The binder covers a face of a YbjN domain-containing protein from Actinomycetota, where strands bearing aromatic side chains meet charged loops and a largely hydrophobic helical patch. All structures here are predicted, and the binding outcomes are computed from them rather than measured.

Target: MSDALDPAQLAELERSIDGWLAELLNEYDHIAAVDRDEGDVIRWYVRMIGEEKDFTTVWMTLGQRTLRYETYVMPAPEENERALYENLLRRNEKLTGVHFSIGGEDAVFLRGEMATHLVDKDDIDRILGTVYATVEQCFRSLLAIGFASKFSGN

Starting nanobody: QVQLVESGGGVVQTGDSLMLSCTVSGHTLNTYVPGWFRQTPRKQREFVAAIYWKYDITIYGNSVKGRFTVSRDNAKNMVYLRMNSLKPEDTAVYFCAVNLGDLGPYFEPQAYDYWGQGTQVTVSS

A model of the two together, with the target as the first chain:
């Protein structure tokens, strides 16, 4: 069951997410910063520090019906596009709550969404952890496929 | 305080080459993602090129791919854009920009924290 939040409920959830992200920032060493969008959109930028990908920033956008989250993974591949896209599709079969997709400039994104009325701190924690782990596990492999000439053939 | 200063713009003819430079101060180049954008007289800001930090992967907008080359010199804290086979439609103000960390996709202006003042490139037919 999915219900849209009214403005007061949305403002309360916004304050809750602010607090939860502040707690997670203190709890995890790899969460480096949480910033807010300056405009009308309710959005957080959660910057995480990784070993394989130096930074993974999650954009979290709160709407009346859905919390949407995404991170930019890598540029559009220069080569081996078929192999890369097959790899991404096969990874999607193993993922829960997130999926790879092609976005602007044919860049690769990792995206997901959930019903706004269901969101709690454990959900925010899980979203950030899932995105972080997924990017750390796949980033170098995906670059090695889509930019193979940069990683071999000297 | 990060400052970016572009140089090397000018008036050239169709088919010519030109190299733009961007001097970065206040931070070392090895901690951020540099990119180039251009803005035409009709005010559309267009992605031109970027360098993906760790692996020196270069990315280009479709209209310049094969003609332009982006590079950097970490020791001099400089970013370059070599533009070959210039066309009248390349006429624009070219901006250097940097992104401290990966705040978003390289092709979106809002992913970049700091911008230069721009340098004019005019390509005569």
């Amino acid at each position: 069951m999915s219900d849209a939040l009214d403005p007061a409920q949305l403002a309360e959830l916004e304050r809750s997410i602010d607090g939860w992200l502040a707690e997670l920032l203190n709890e995890y060493d790899h969460i480096a910063a949480v910033d807010r969008d300056e405009g009308d959109v309710i959005r957080w930028y959660v910057r995480m520090i990784g070993e394989e990908k130096d930074f993974t920033t999650v954009w979290m956008t709160l709407g009346q019906r859905t919390l949407r989250y995404e991170t930019y993974v890598m540029p559009a591949p220069e080569e081996n596009e078929r192999a890369l896209y097959e790899n991404l599709l096969r990874r999607n079969e193993k993922l829960t709550g997130v999926h790879f997709s092609i976005g602007g400039e044919d860049a690769v994104f990792l995206r997901g969404e959930m019903a706004t009325h269901l969101v709690d701190k454990d959900d925010i924690d899980r979203i950030l952890g899932t995105v972080y782990a997924t990017v750390e596990q796949c980033f170098r492999s995906l670059l090695a496929i889509g930019f193979a000439s940069k990683f071999s053939g000297n | 305080q990060v400052q970016l200063v572009e140089s090397g713009g000018g008036v050239v003819q169709t088919g010519d080459s030109l190299m733009l430079s961007c001097t970065v101060s206040g931070h070392t180049l090895n901690t951020y993602v540099p990119g180039w954008f251009r803005q035409t007289p009709r005010k559309q800001r267009e992605f031109v090129a970027a360098i993906y930090w760790k692996y020196d992967i270069t990315i280009y907008g479709n209209s310049v791919k094969g003609r332009f080359t982006v590079s950097r010199d970490n020791a001099k804290n400089m970013v370059y854009l070599r533009m070959n086979s210039l066309k009248p439609e390349d006429t624009a103000v070219y901006f250097c920009a940097v992104n401290l960390g990966d705040l978003g996709p390289y092709f979106e202006p809002q992913a970049y924290d700091y911008w230069g003042q721009g340098t004019q490139v005019t390509v005569s037919s």

Each round changes binder residues in the template, the best design so far.

## Round 1

Binder I57 rests against target F147, and binder F107 against target G104, E105 and F109. Is the I57V/F107I variant predicted to bind more tightly or loosely than the template?

Far more loosely, so the template stays. No reliable pose emerges; shrinking both side chains may leave hydrophobic surface uncovered.

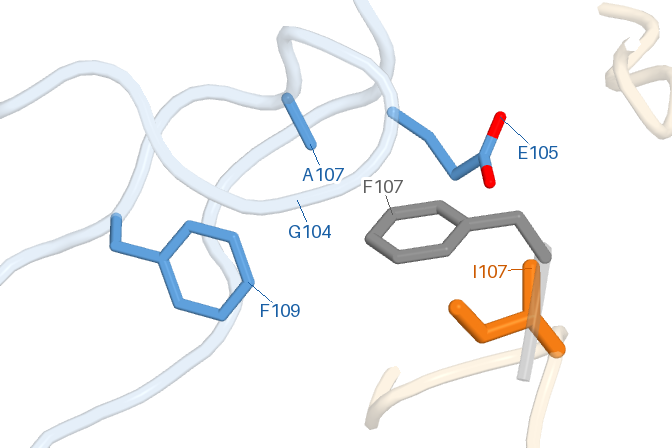
F107I, with the old side chain gray, the new one orange, and target G104, E105 and F109 blue. Only one of the repeated predictions is pictured each time, with dashes for its possible hydrogen bonds; a bond that most other predictions lack is treated as absent in the text.

## Round 2

Binder Y55 touches target F139, L143 and F151, while binder L100 has no steady partner. What is the likely effect of Y55F with L100F?

A predicted loss, and neither is kept. F55 misses target F139, and binder Y52 loses its hydrogen bond to target Y72. Either change could be unsettling the fit.

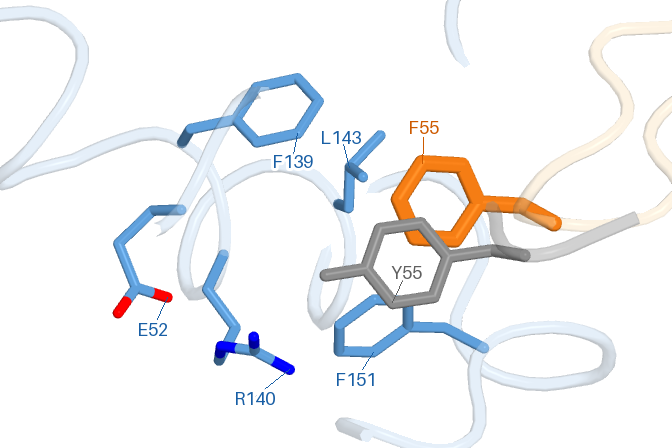
Y55F near target F139, L143 and F151.

## Round 3

Binder D102 forms a salt bridge with target K53, touches target F55 and hydrogen-bonds through its backbone to target T57. Binder F107 covers target G104, E105 and F109. Does D102E with F107A lose or gain affinity?

It loses predicted affinity and is dropped. The pose is uncertain, but this second setback without the F107 ring suggests that the ring matters.

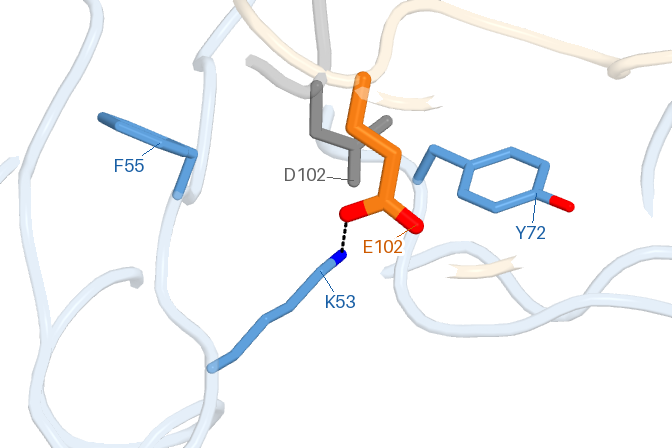
D102E near target K53, F55 and Y72.

## Round 4

Binder Y55 lies on the target's helical patch, and binder I59 on target P75. Is Y55R with I59D a gain or a loss?

Seemingly a loss in computed binding, so the template stands. The binder cannot be placed with confidence; charges plausibly suit these nonpolar surfaces poorly.

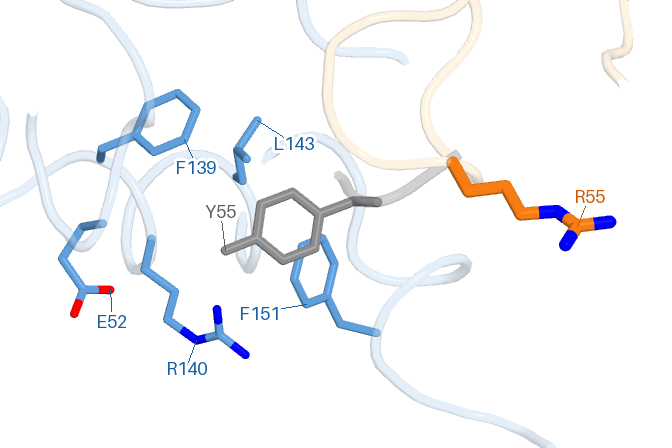
Y55R laid onto the earlier design's pose, near target F139, L143 and F151.

## Round 5

Binder L100 lacks steady contacts, while binder D102 meets target K53, F55 and T57. Is the L100W/D102S variant tighter or looser?

Neither: predicted affinity about matches the template, which stays. W100 grazes target R47, and S102 retains only the backbone bond. New hydrogen bonds to target E52 and R47 may offset the lost salt bridge and binder Y52's lost contacts.

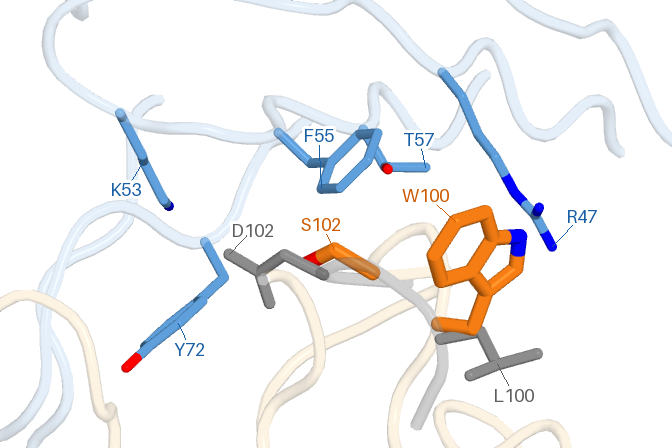
D102S and L100W near target R47, K53, F55 and T57.

## Round 6

Binder T58 brushes target E78, and binder D102 engages target K53, F55 and T57. What do T58P and D102E likely do?

They improve predicted binding, and both enter the template. P58 still brushes target E78, while E102 keeps just the backbone bond in this model. The contacts do not explain the gain, though proline might stiffen its loop usefully.

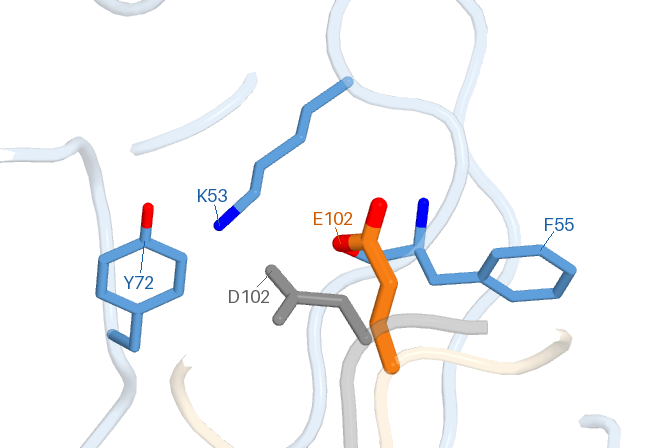
D102E beside target K53, F55 and Y72.

## Round 7

Binder K54 pairs with target D54 but sits near the like-charged target R140. Binder Y55 covers the helical patch. Does K54N with Y55V lose or gain affinity?

It loses modelled affinity and is set aside. N54 only skims target R140, and V55 reaches just target F151. Losing the salt bridge and the broad ring probably outweighs any relief from repulsion.

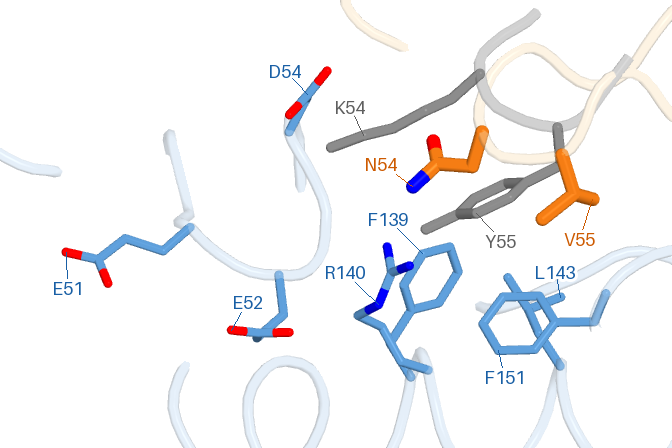
Y55V and K54N near target D54, F139, R140 and F151.

## Round 8

Binder P34 has no steady target contact, and binder Q110 hydrogen-bonds to target Y45. Is P34L with Q110K a gain or a loss?

A predicted gain, and both are carried forward. Neither new residue holds a steady contact here, but binder Y32 now meets target D54 and F55, and binder Y52 regains its bond to target Y72. Although other contacts lapse, this suggests a helpful shift of the loops.

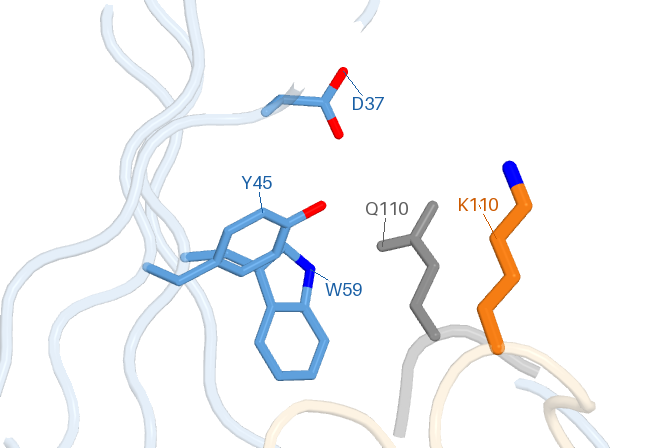
Q110K near target D37, Y45 and W59.

## Round 9

Binder G104 grazes target W59, while binder Y106 lies against target Y72, P75 and A107. Is the G104A/Y106I variant tighter or looser?

Looser, by prediction, so the template holds. A104 settles against target W59, but I106 retains only target Y72. Isoleucine probably cannot span the surface that the ring covers.

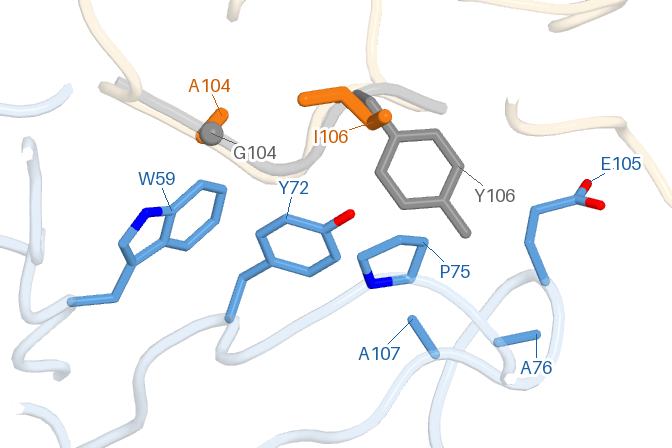
Y106I and G104A near target W59, Y72, P75 and A107.

## Round 10

Binder Y52 hydrogen-bonds to target Y72 and rests on it and target P75. Binder I57 touches target L143 and F147. What is the likely effect of Y52L with I57V?

A large predicted loss, and both are discarded. V57 keeps target F147, but L52 merely brushes target F139 and L143. Losing tyrosine's ring and hydroxyl is a plausible cause, though valine may contribute.

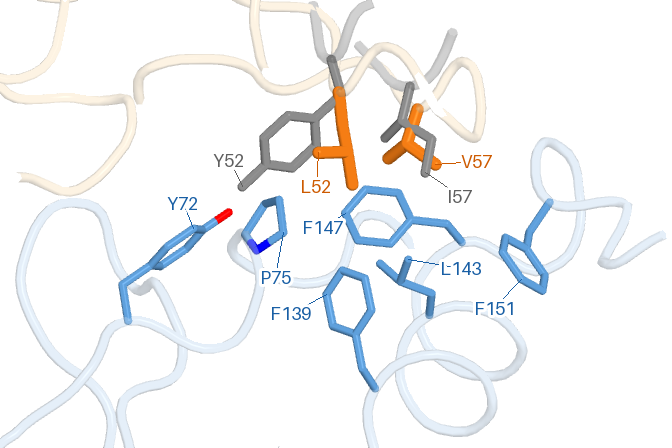
I57V and Y52L near target Y72, P75, L143 and F147.

## Round 11

Binder N99 has no steady target partner, and binder G104 scarcely reaches target W59. Does N99A with G104A lose or gain affinity?

It gains greatly in predicted affinity and becomes the template. Binder A104 and K110 press against target W59, and binder L103 regains a backbone bond to it. These contacts also appear in round 9, so Y106I may mask a benefit there, or N99A may help indirectly here.

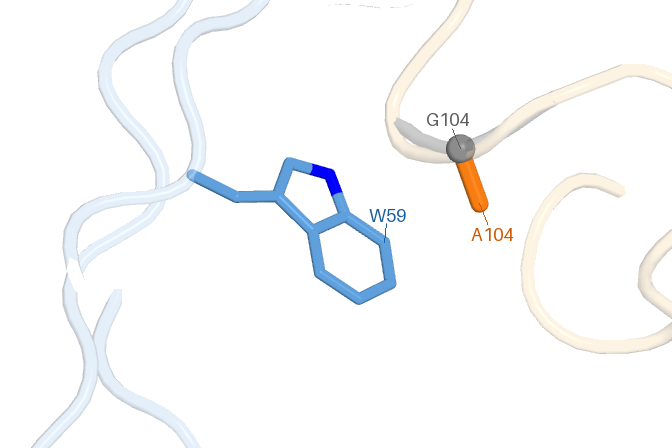
G104A beside target W59.

## Round 12

Binder Y55 touches target F139 and F151, and binder P105 touches target Y72 and F109. Is Y55F with P105A a gain or a loss?

Seemingly a wash in computed binding, so the template stays. F55 keeps target F151, and A105 keeps target Y72. The remaining nonpolar contact apparently suffices, hinting that round 2's loss involves L100F or the different template.

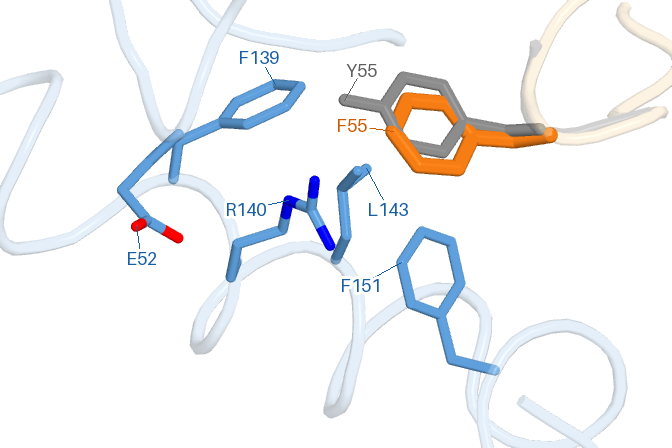
Y55F beside target F139, L143 and F151.

## Round 13

Binder Y32 rests on target D54 and F55, and binder G101 skims that same F55. Is the Y32R/G101T variant tighter or looser?

It is predicted to be looser and is not kept. R32 forms a salt bridge with target D54, and T101 grazes target R47. However, binder E102 loses the bridge it makes to target K53 in this template, perhaps because replacing glycine distorts the loop.

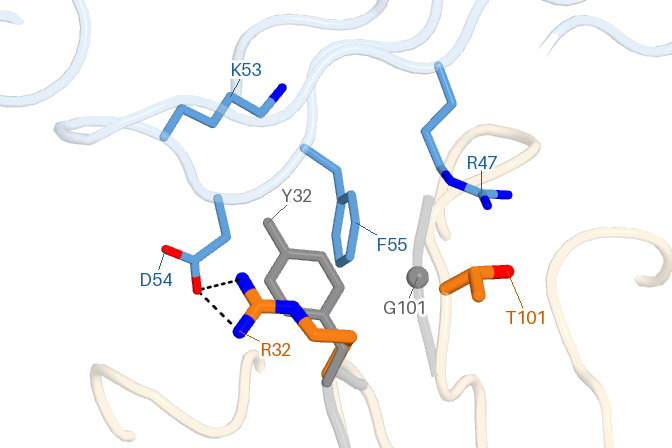
Y32R and G101T near target R47, K53, D54 and F55.

## Round 14

With binder Y32 again on target D54 and F55, and binder G101 just reaching the latter, what do Y32R and G101R likely do?

They sharply reduce predicted binding and are dropped. R32 again pairs with target D54, R101 brushes target R47, and binder E102 loses target K53, F55 and Y72. Only position 101 differs from round 13, so arginine's bulk or its charge near target R47 probably adds the extra cost.

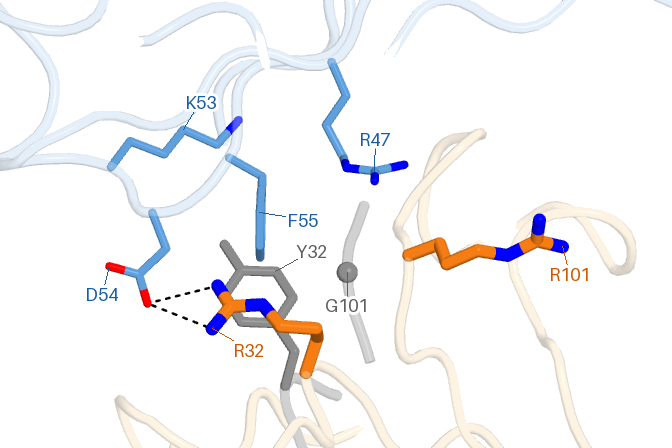
Y32R and G101R near target R47, K53, D54 and F55.

## Round 15

Binder P58 now leans on target K150, and binder F107 on target G104, E105 and F109. Does P58A with F107T lose or gain affinity?

It loses much predicted affinity, so the template stands. A58 only grazes target E78, and T107 keeps just target E105, which binder F47 and N62 release. Removing the ring plausibly loosens this edge, though losing proline may also count.

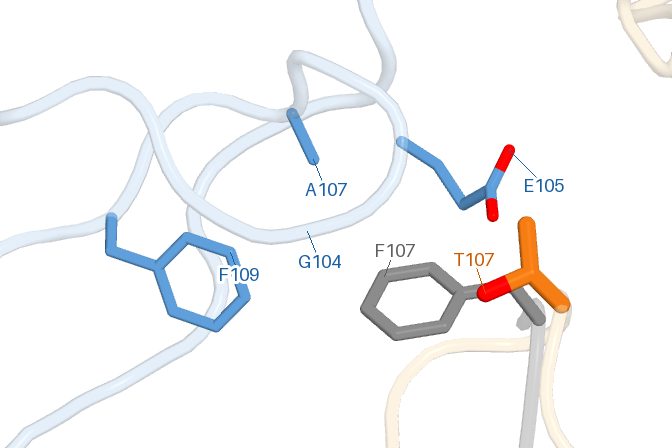
F107T near target G104, E105 and F109.

## Round 16

Binder I57 contacts target F147, and binder Y106 contacts target Y72 and P75. Is I57Q with Y106D a gain or a loss?

A large computed loss, and neither is retained. Q57 still touches target F147, while D106 hydrogen-bonds to target Y72 but leaves target P75. The new bond probably cannot repay the cost of burying polar groups.

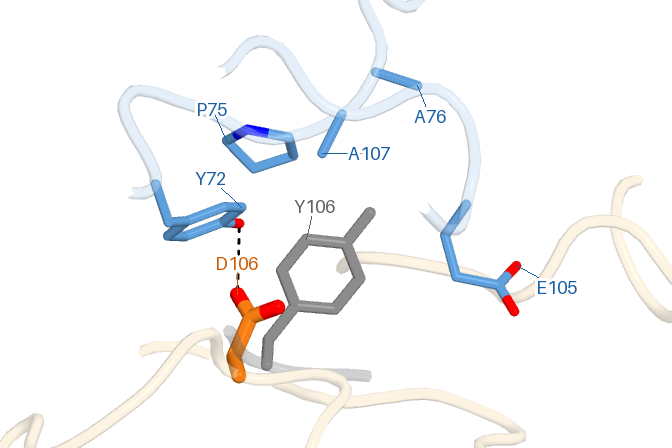
Y106D near target Y72, P75 and E105.

## Round 17

Binder Y32 meets target D54 and F55, while binder Y52 engages target Y72 and P75. Is the Y32F/Y52R variant tighter or looser?

Far looser in the prediction, leaving the template unchanged. F32 keeps only target F55, and R52 finds no steady partner. As in round 10, losing Y52 is a likely cause, though it is not isolated.

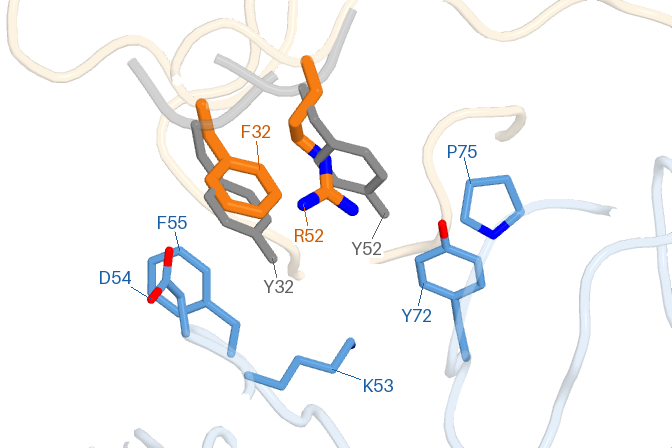
Y32F and Y52R near target D54, F55, Y72 and P75.

## Round 18

Binder Y32 lies against target D54 and F55, and binder I57 against target F147. What is the likely effect of Y32R with I57N?

A large predicted loss, and both are rejected. With no dependable pose, the reason is tentative: asparagine may be too polar for target F147, and R32 may add to the cost.

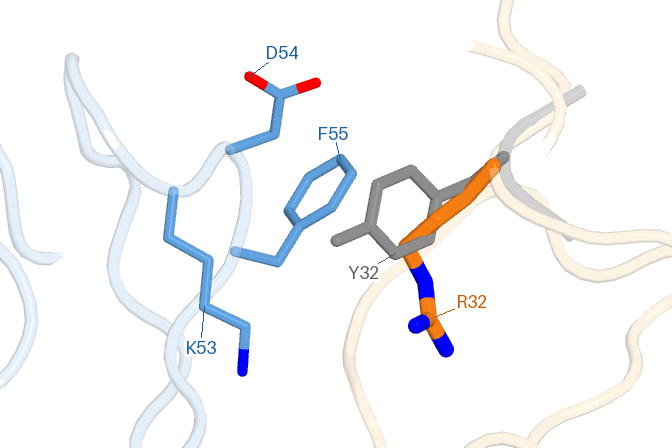
Y32R laid onto the earlier design's pose, near target K53, D54 and F55.

## What the target favors

The best design carries P34L, T58P, N99A, D102E, G104A and Q110K, and is predicted to bind far better than the start, with a confidently modelled interface.

Its sequence: QVQLVESGGGVVQTGDSLMLSCTVSGHTLNTYVLGWFRQTPRKQREFVAAIYWKYDIPIYGNSVKGRFTVSRDNAKNMVYLRMNSLKPEDTAVYFCAVALGELAPYFEPKAYDYWGQGTQVTVSS

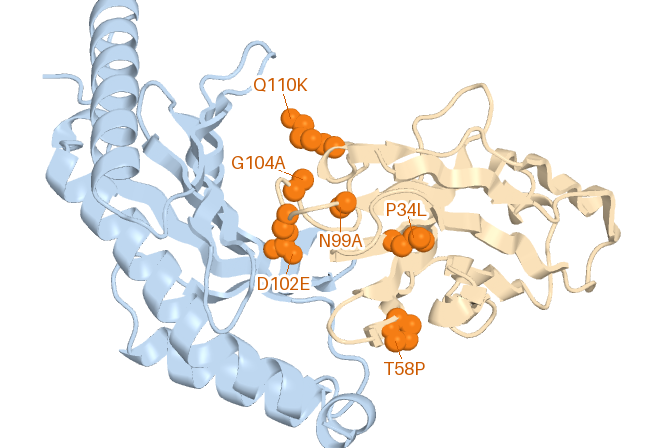
The final complex, with the target pale blue, the binder pale orange and side chains that differ from the start as orange spheres.

The predictions favor aromatic binder residues at the heart of the interface: Y52 and Y106 over target Y72 and P75, and F107 over target G104, E105 and F109. They also favor a ring at binder position 55 against target F151, and isoleucine at binder position 57 against target F147. Because changes come in pairs, these individual preferences are inferences.

Around that core, the preferred model fits the small binder A104 against target W59 and pairs binder K54, E102 and K110 with target D54, K53 and D37, respectively. Binder P58 rests on target K150, while binder L34 and A99 accompany gains without steady contacts.

The predictions argue against shrinking the core rings, placing polar or charged groups on the hydrophobic patches, and replacing binder Y32 and G101 together, especially with arginine at 101. A new salt bridge or hydrogen bond is not expected to help if it costs the surrounding fit.